# Mutating a nanobody against ribonuclease VapC

The target is ribonuclease VapC from Archaea.

Target sequence: MIAVDSNIWIYYLDPTTEEHEKVKSELERVILSEEILTSTIIWMEVSHYLFKVSRLPRGELGGMIKKLLRLSTLRVADFDFAMLNESLDMLSERYRGRIGGRDATILAMMQDFGVKRIMTHDKGFKGLGLEVIDPV

Starting nanobody, numbered sequentially like the target: QVQLVESGGGLVQPGGSLRLSCAASGFTFSNYVMSWVRQAPGEGFEWVSSILPLGSAHDGDSAKGRFTTSRDDAKNTLYLQMSNLQPEDTGVYYCATISRRGGRIGFGSWGQGTQVTVSS

All structures and binding effects here are computed estimates, untested by experiment.

## Leu54→Phe

Binder Leu54, in CDR2, has no steady target contact. Is Leu54→Phe better than, worse than or tied with the starting design?

Prediction: Better, and it becomes the current lead. Phe54 packs against target Lys67, probably because the larger ring reaches a surface that leucine cannot.

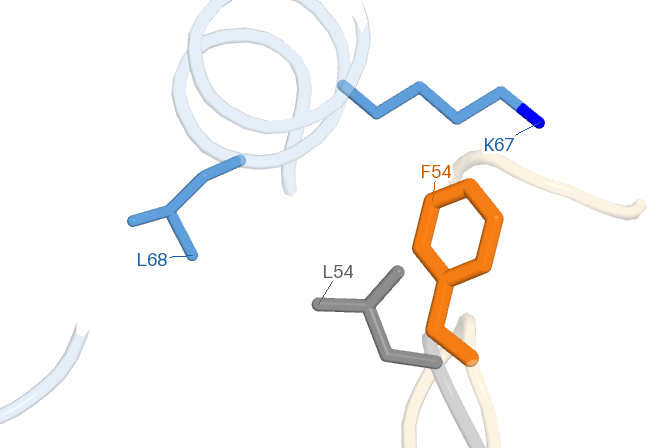
Leu54→Phe beside target Lys67 and Leu68, with the old side chain gray, the new one orange and target residues blue. These views use one predicted model apiece and draw its polar contacts as dashes; the discussion ignores those that don't recur across predictions.

## Arg100→Trp

In CDR3, Arg100 forms a salt bridge with target Glu35, lies against Thr73 and the like-charged Arg75, and hydrogen-bonds to the Ser72 and Leu74 backbones. Could Arg100→Trp boost binding?

Prediction: No, modeled binding drops sharply, and the lead stands. No reliable pose emerges, though a rigid indole may fit this polar site poorly.

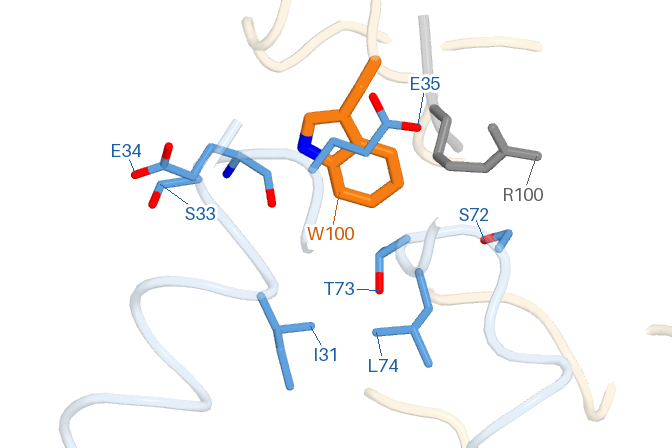
Arg100→Trp near target Glu35, Ser72, Thr73 and Leu74.

## Leu52→Lys

Leu52, in CDR2, rests against target Glu28, Ile31 and Leu32. What does Leu52→Lys do to binding?

Prediction: It greatly weakens computed binding, so leucine stays. The mutant cannot be placed with confidence; burying a charge against hydrophobic side chains probably costs more than attraction to Glu28 repays.

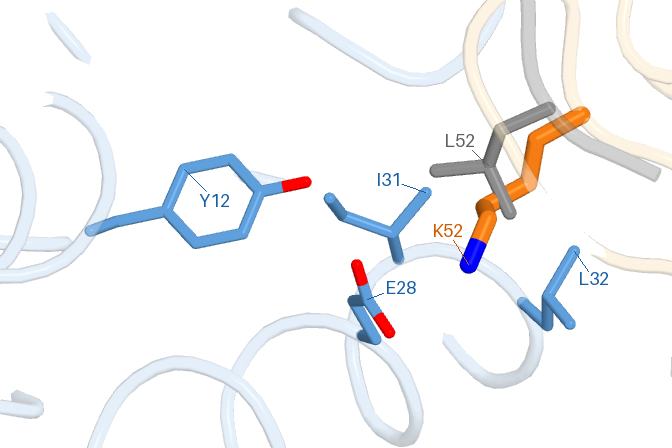
Leu52→Lys among target Tyr12, Glu28, Ile31 and Leu32.

## Arg100→Leu + Ile105→Asn

Binder Arg100 pairs with target Glu35, while Ile105, also in CDR3, covers target Leu32 through Glu35 and Thr73. True or false: this double mutant and the current lead bind about equally.

Prediction: False; it is expected to bind worse and is dropped. Its pose is uncertain, and a lost salt bridge, lost packing or both could be responsible.

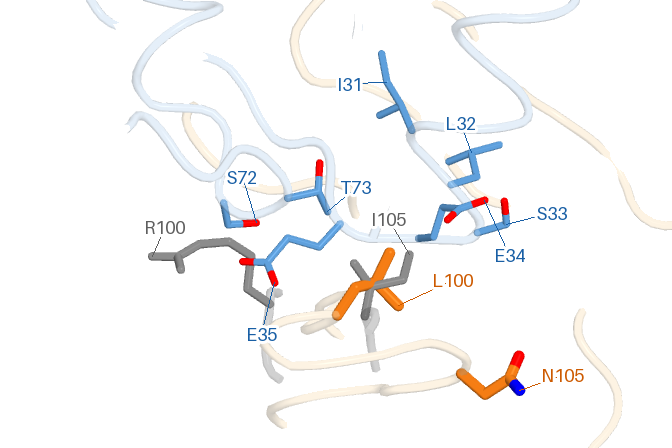
Arg100→Leu + Ile105→Asn near target Leu32, Glu35 and Thr73.

## Gly102→Asp

Gly102, in CDR3, only grazes target Glu35. Should Gly102→Asp bind worse than the current lead?

Prediction: No, predicted binding is about the same, and the lead is unchanged. Aspartate also makes little contact, perhaps too little for repulsion from Glu35 to matter.

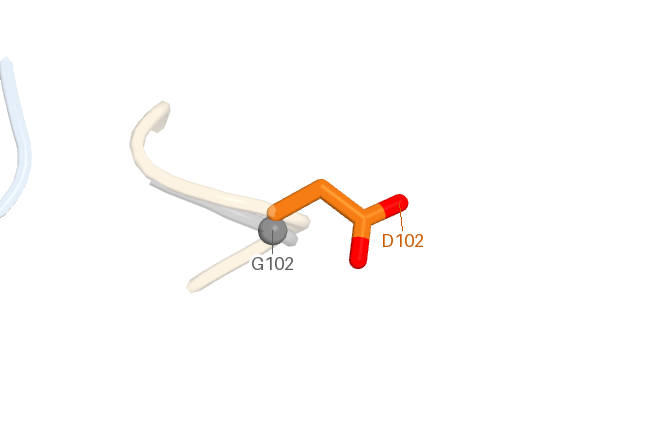
Gly102→Asp, with no target residue close enough to draw.

## Tyr32→Arg + Gly102→Leu

Tyr32, in CDR1, leans on target Ser72, and binder Gly102 skims target Glu35. Does this mutant hold on as well as the current lead?

Prediction: No, its modeled grip is much weaker, and neither mutation is kept. With no dependable pose, contacts cannot explain the loss or assign it to either change.

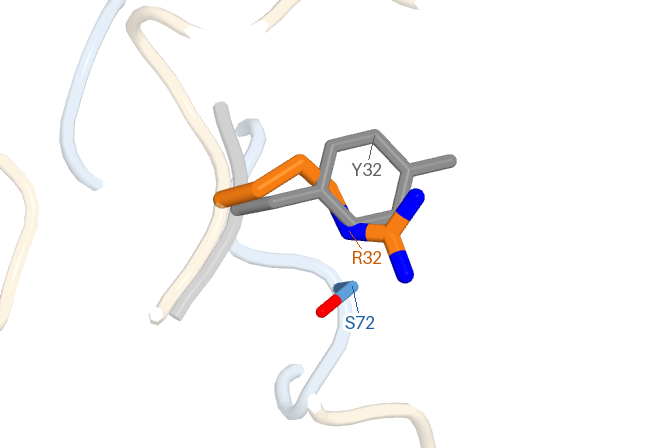
Tyr32→Arg beside target Ser72.

## Ser99→Leu

Ser99, in CDR3, makes marginal contact with target Ser72. Is Ser99→Leu better, worse or a tie?

Prediction: A tie, so serine stays. Leucine remains just as peripheral, which may explain the tolerance, although binder Val33 gains a backbone hydrogen bond to Ser72.

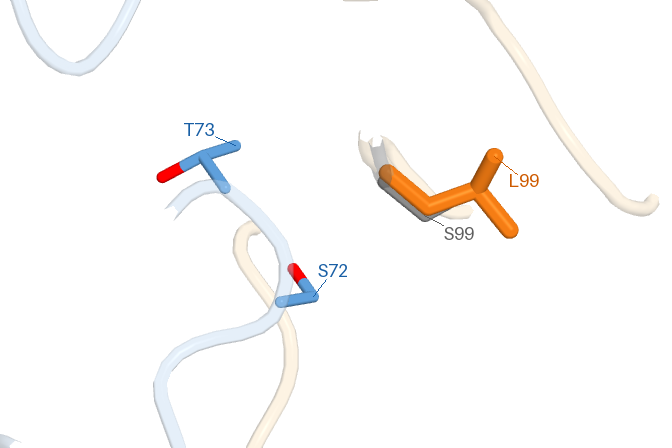
Ser99→Leu near target Ser72 and Thr73.

## Ile105→Gln

Binder Ile105 lies across target Leu32 through Glu35 and Thr73. Could Ile105→Gln improve affinity?

Prediction: No, computed affinity falls, and isoleucine is retained. Gln105 finds no steady contact, binder Ile98 and Arg100 lose their hydrogen bonds to target Ser72, and Arg100 leaves target Thr73. A long polar side chain here seems to unseat the loop.

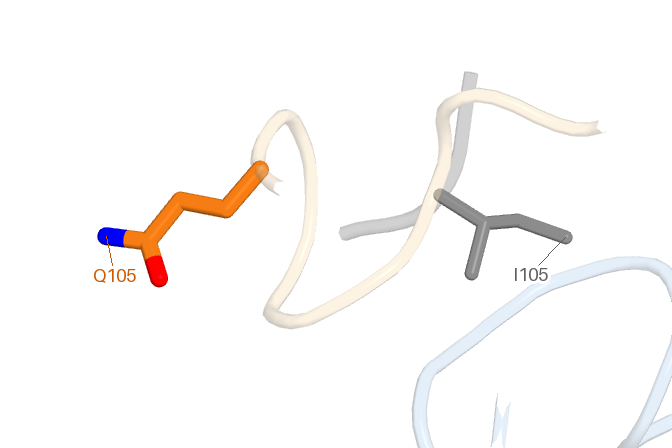
Ile105→Gln, with the old binder laid onto the new pose and no target residue close enough to draw.

## Ser50→Thr + Arg104→Ser

Ser50 in CDR2 brushes target Leu32, and Arg104 in CDR3 brushes target Glu35. What do these mutations do to binding?

Prediction: Nothing notable; modeled binding holds steady, and the lead stands. Thr50 packs against target Leu32 as binder Leu52 loses that contact, suggesting an even trade. Ser104 only skims target Ser33 and Glu35, while binder Val33 picks up target Ser72 and Thr73.

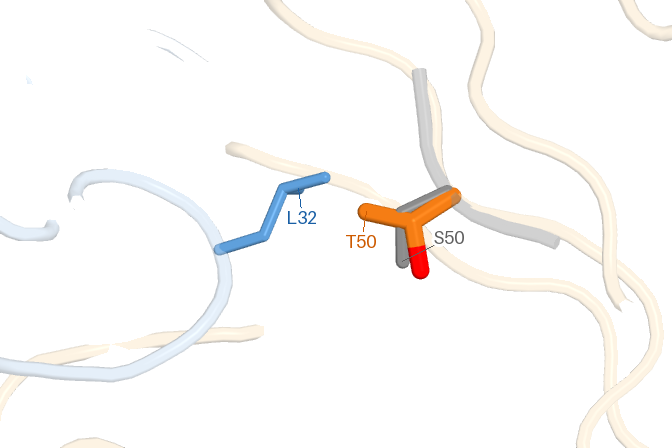
Ser50→Thr beside target Leu32.

## Pro53→Ile

Pro53, in CDR2, sits against target Leu71. True or false: Pro53→Ile and the current lead bind about equally.

Prediction: False; the mutant is predicted to bind better and takes the lead. Ile53 packs against target Lys67, Leu68 and Leu71, and its backbone hydrogen-bonds to Lys67. Binder Phe54 also reaches target Met64. Replacing proline frees a backbone NH and adds hydrophobic surface, which apparently outweighs binder Arg100 losing its Ser72 bond and Arg75 packing on the target.

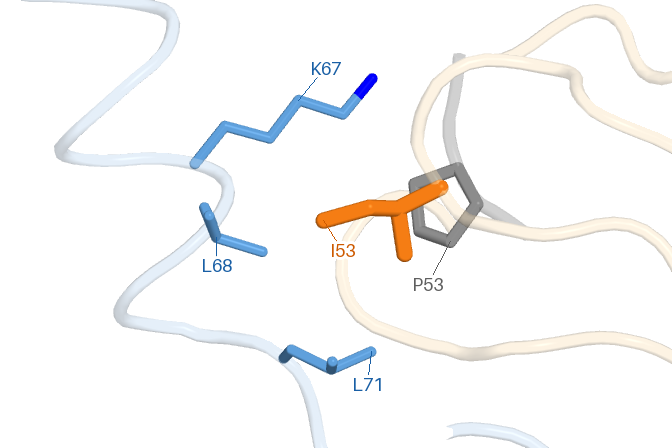
Pro53→Ile against target Lys67, Leu68 and Leu71.

## Leu52→Ile

Binder Leu52 contacts target Glu28, Ile31 and Leu32. Should Leu52→Ile bind worse than the current lead?

Prediction: Yes, expected binding is worse, so leucine remains. Ile52 touches the same residues, and binder Arg100 regains its bond to target Ser72, so the contacts do not explain the loss. Branching nearer the backbone may fit less comfortably.

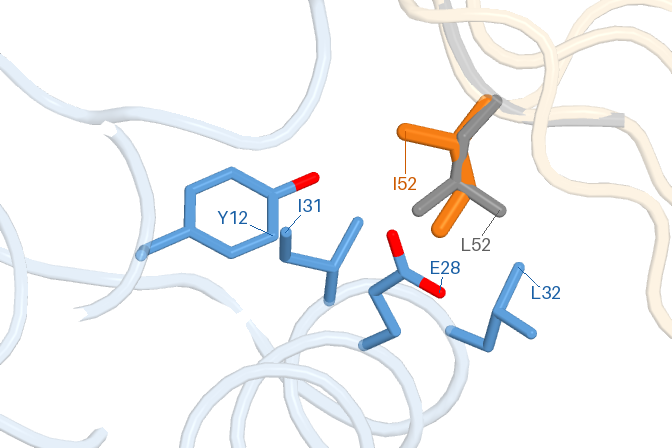
Leu52→Ile among target Tyr12, Glu28, Ile31 and Leu32.

## Ile53→Glu

Binder Ile53 nestles against target Lys67, Leu68 and Leu71, with a backbone hydrogen bond to Lys67. Does Ile53→Glu hold on as well?

Prediction: No, it is computed to hold far less well and is discarded. Glu53 gains a salt bridge to Lys67 but loses the backbone bond and Leu68. Binder Phe54 and Arg100 also part from target Lys67 and Thr73, respectively. The charge pair seems a poor substitute for hydrophobic packing.

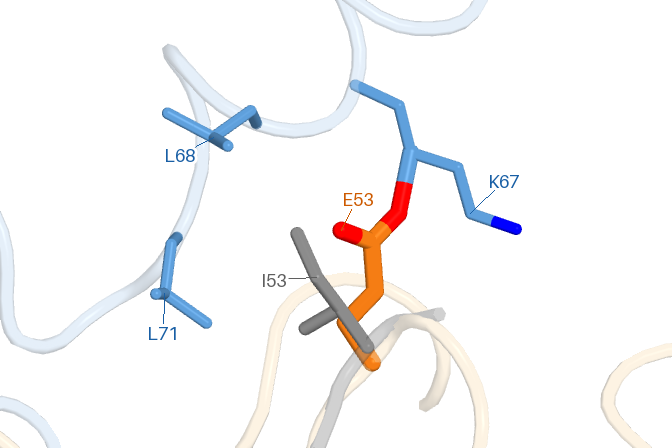
Ile53→Glu beside target Lys67, Leu68 and Leu71.

## Asn31→Asp + His58→Trp

Asn31, in CDR1, touches target Arg70 and shares a backbone hydrogen bond with Ser72. His58, in CDR2, hydrogen-bonds to target Glu28 and packs against it and Leu32. Is this mutant better, worse or a tie?

Prediction: Better, and both mutations carry forward. Asp31 trades the Ser72 bond for a salt bridge with Arg70. Trp58 keeps histidine's contacts and extends along the target helix to Ser25 and Arg29. Charge pairing, the broader ring or both may account for the gain.

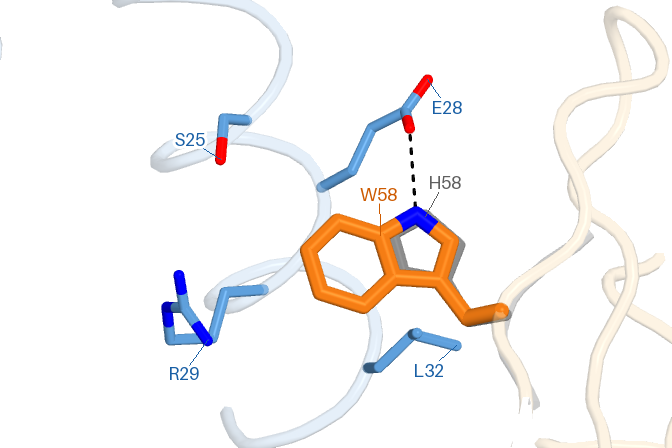
His58→Trp against target Ser25, Glu28, Arg29 and Leu32.

## Tyr32→Asp + Arg100→Gly

Binder Tyr32 rests on target Ser72. Binder Arg100 forms a salt bridge with target Glu35, touches Thr73 and bonds to the Leu74 backbone. Could these mutations boost binding?

Prediction: Yes, modeled binding improves, making this the current lead. Both new residues hardly touch the target. However, binder Gly103 gains backbone-to-backbone hydrogen bonds with target Met1 and Glu35, and binder Ile98 swaps its bond to target Ser72 for packing against Thr73. Glycine may let CDR3 settle closer, though neither mutation is tested alone.

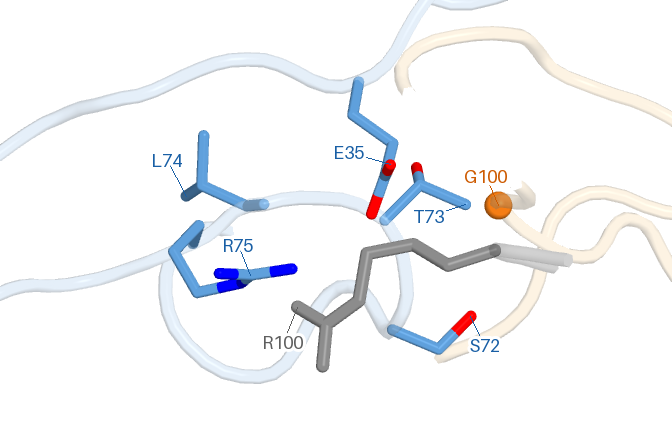
Arg100→Gly near target Glu35 and Ser72 through Arg75.

## Asp32→Tyr + Gly103→Ser

Binder Asp32 grazes target Ser72, while the backbone of Gly103, in CDR3, bonds to target Met1 and Glu35. What does this pair do to binding?

Prediction: It severely weakens predicted binding, and the lead stands. Tyr32 scarcely reaches Ser72, and Ser103 keeps Met1 but loses Glu35. Among other shifts, binder Ile105 loses its backbone bond to target Ser33, and binder Phe54 leaves target Leu13. A side chain at 103 may distort the loop, although tyrosine could contribute.

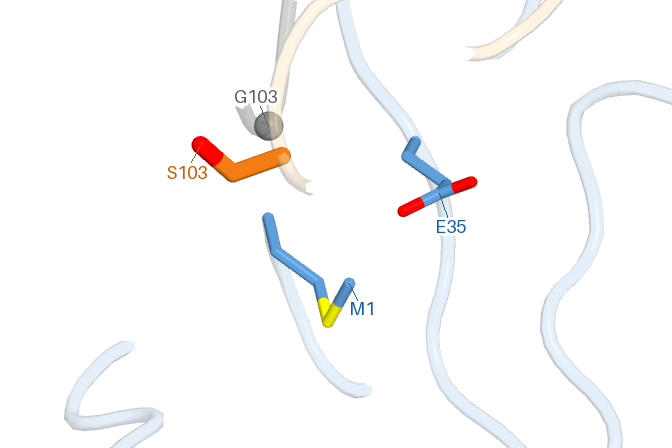
Gly103→Ser beside target Met1 and Glu35.

## Ile105→Ser

Binder Ile105 spans target Leu32 through Glu35 and Thr73, with a backbone bond to Ser33. True or false: Ile105→Ser and the current lead bind about equally.

Prediction: True, computed binding is similar, and isoleucine stays. Ser105 keeps the Ser33 bond, touches Ser33 and Glu34, and hydrogen-bonds to the target backbone at Ile31 and Glu34. These bonds plausibly offset its reduced packing and the loss of binder Phe54 and Asp73 contacts with target Lys67.

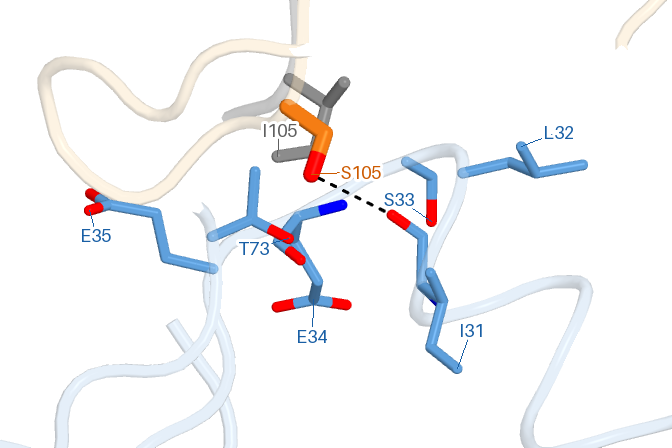
Ile105→Ser near target Ile31 through Glu35 and Thr73.

## Asp32→Tyr + Gly103→Asp

Binder Asp32 lightly contacts target Ser72, and binder Gly103 hydrogen-bonds to target Met1 and Glu35. Should this mutant bind worse than the current lead?

Prediction: Yes, it is expected to bind far worse and is set aside. Tyr32 packs against Ser72, but Asp103 bonds only to Met1, and binder Ile105 again loses its bond to target Ser33. This suggests the loop needs glycine at 103, though both mutants there also carry Tyr32.

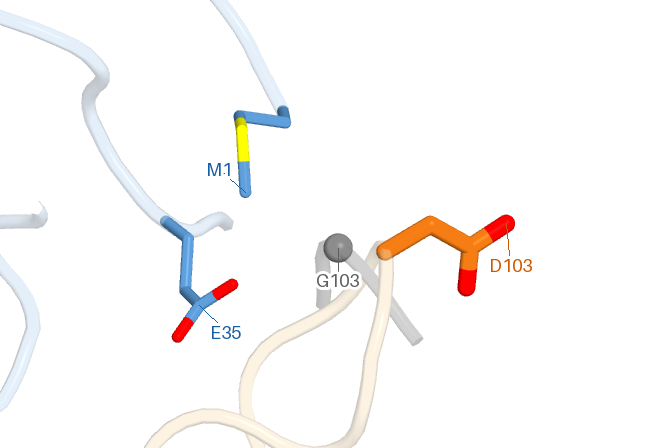
Gly103→Asp beside target Met1 and Glu35.

## What this target wants from a binder

The best design carries Asn31→Asp + Tyr32→Asp + Pro53→Ile + Leu54→Phe + His58→Trp + Arg100→Gly. It has a confidently modeled interface and is predicted to bind far better than the start.

Final sequence: QVQLVESGGGLVQPGGSLRLSCAASGFTFSDDVMSWVRQAPGEGFEWVSSILIFGSAWDGDSAKGRFTTSRDDAKNTLYLQMSNLQPEDTGVYYCATISGRGGRIGFGSWGQGTQVTVSS

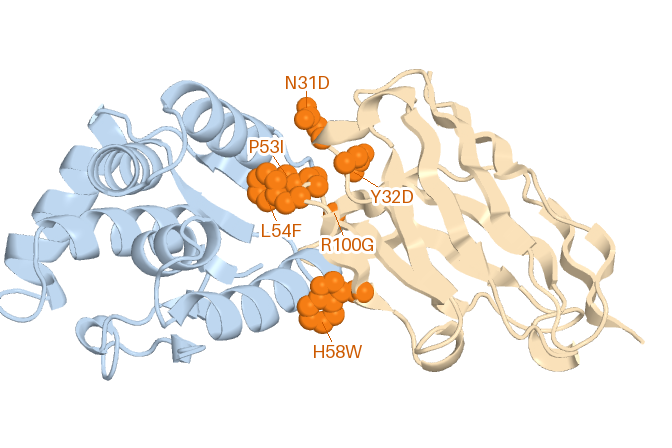
The final complex, with the target pale blue, the binder pale orange and side chains that differ from the start as orange spheres.

The predictions favor hydrophobic CDR2 side chains against the target's helices: Leu52 on target Ile31 and Leu32, Ile53 and Phe54 around target Lys67 and Leu68, and Trp58 along target Ser25 to Leu32. Polar contacts complement them, with binder Ser56 bonding to target Lys24 and Glu28, and binder Asp31 and framework Asp73 pairing with target Arg70 and Lys67, respectively.

In CDR3, they favor close backbone contact, with glycine at 100 and 103 alongside Asp32 in CDR1, although these are only tested in combination. Binder position 105 accepts isoleucine for packing or serine for hydrogen bonding.

They disfavor lysine or isoleucine at binder position 52, glutamate at 53, tryptophan at 100, glutamine at 105 and probably side chains at 103.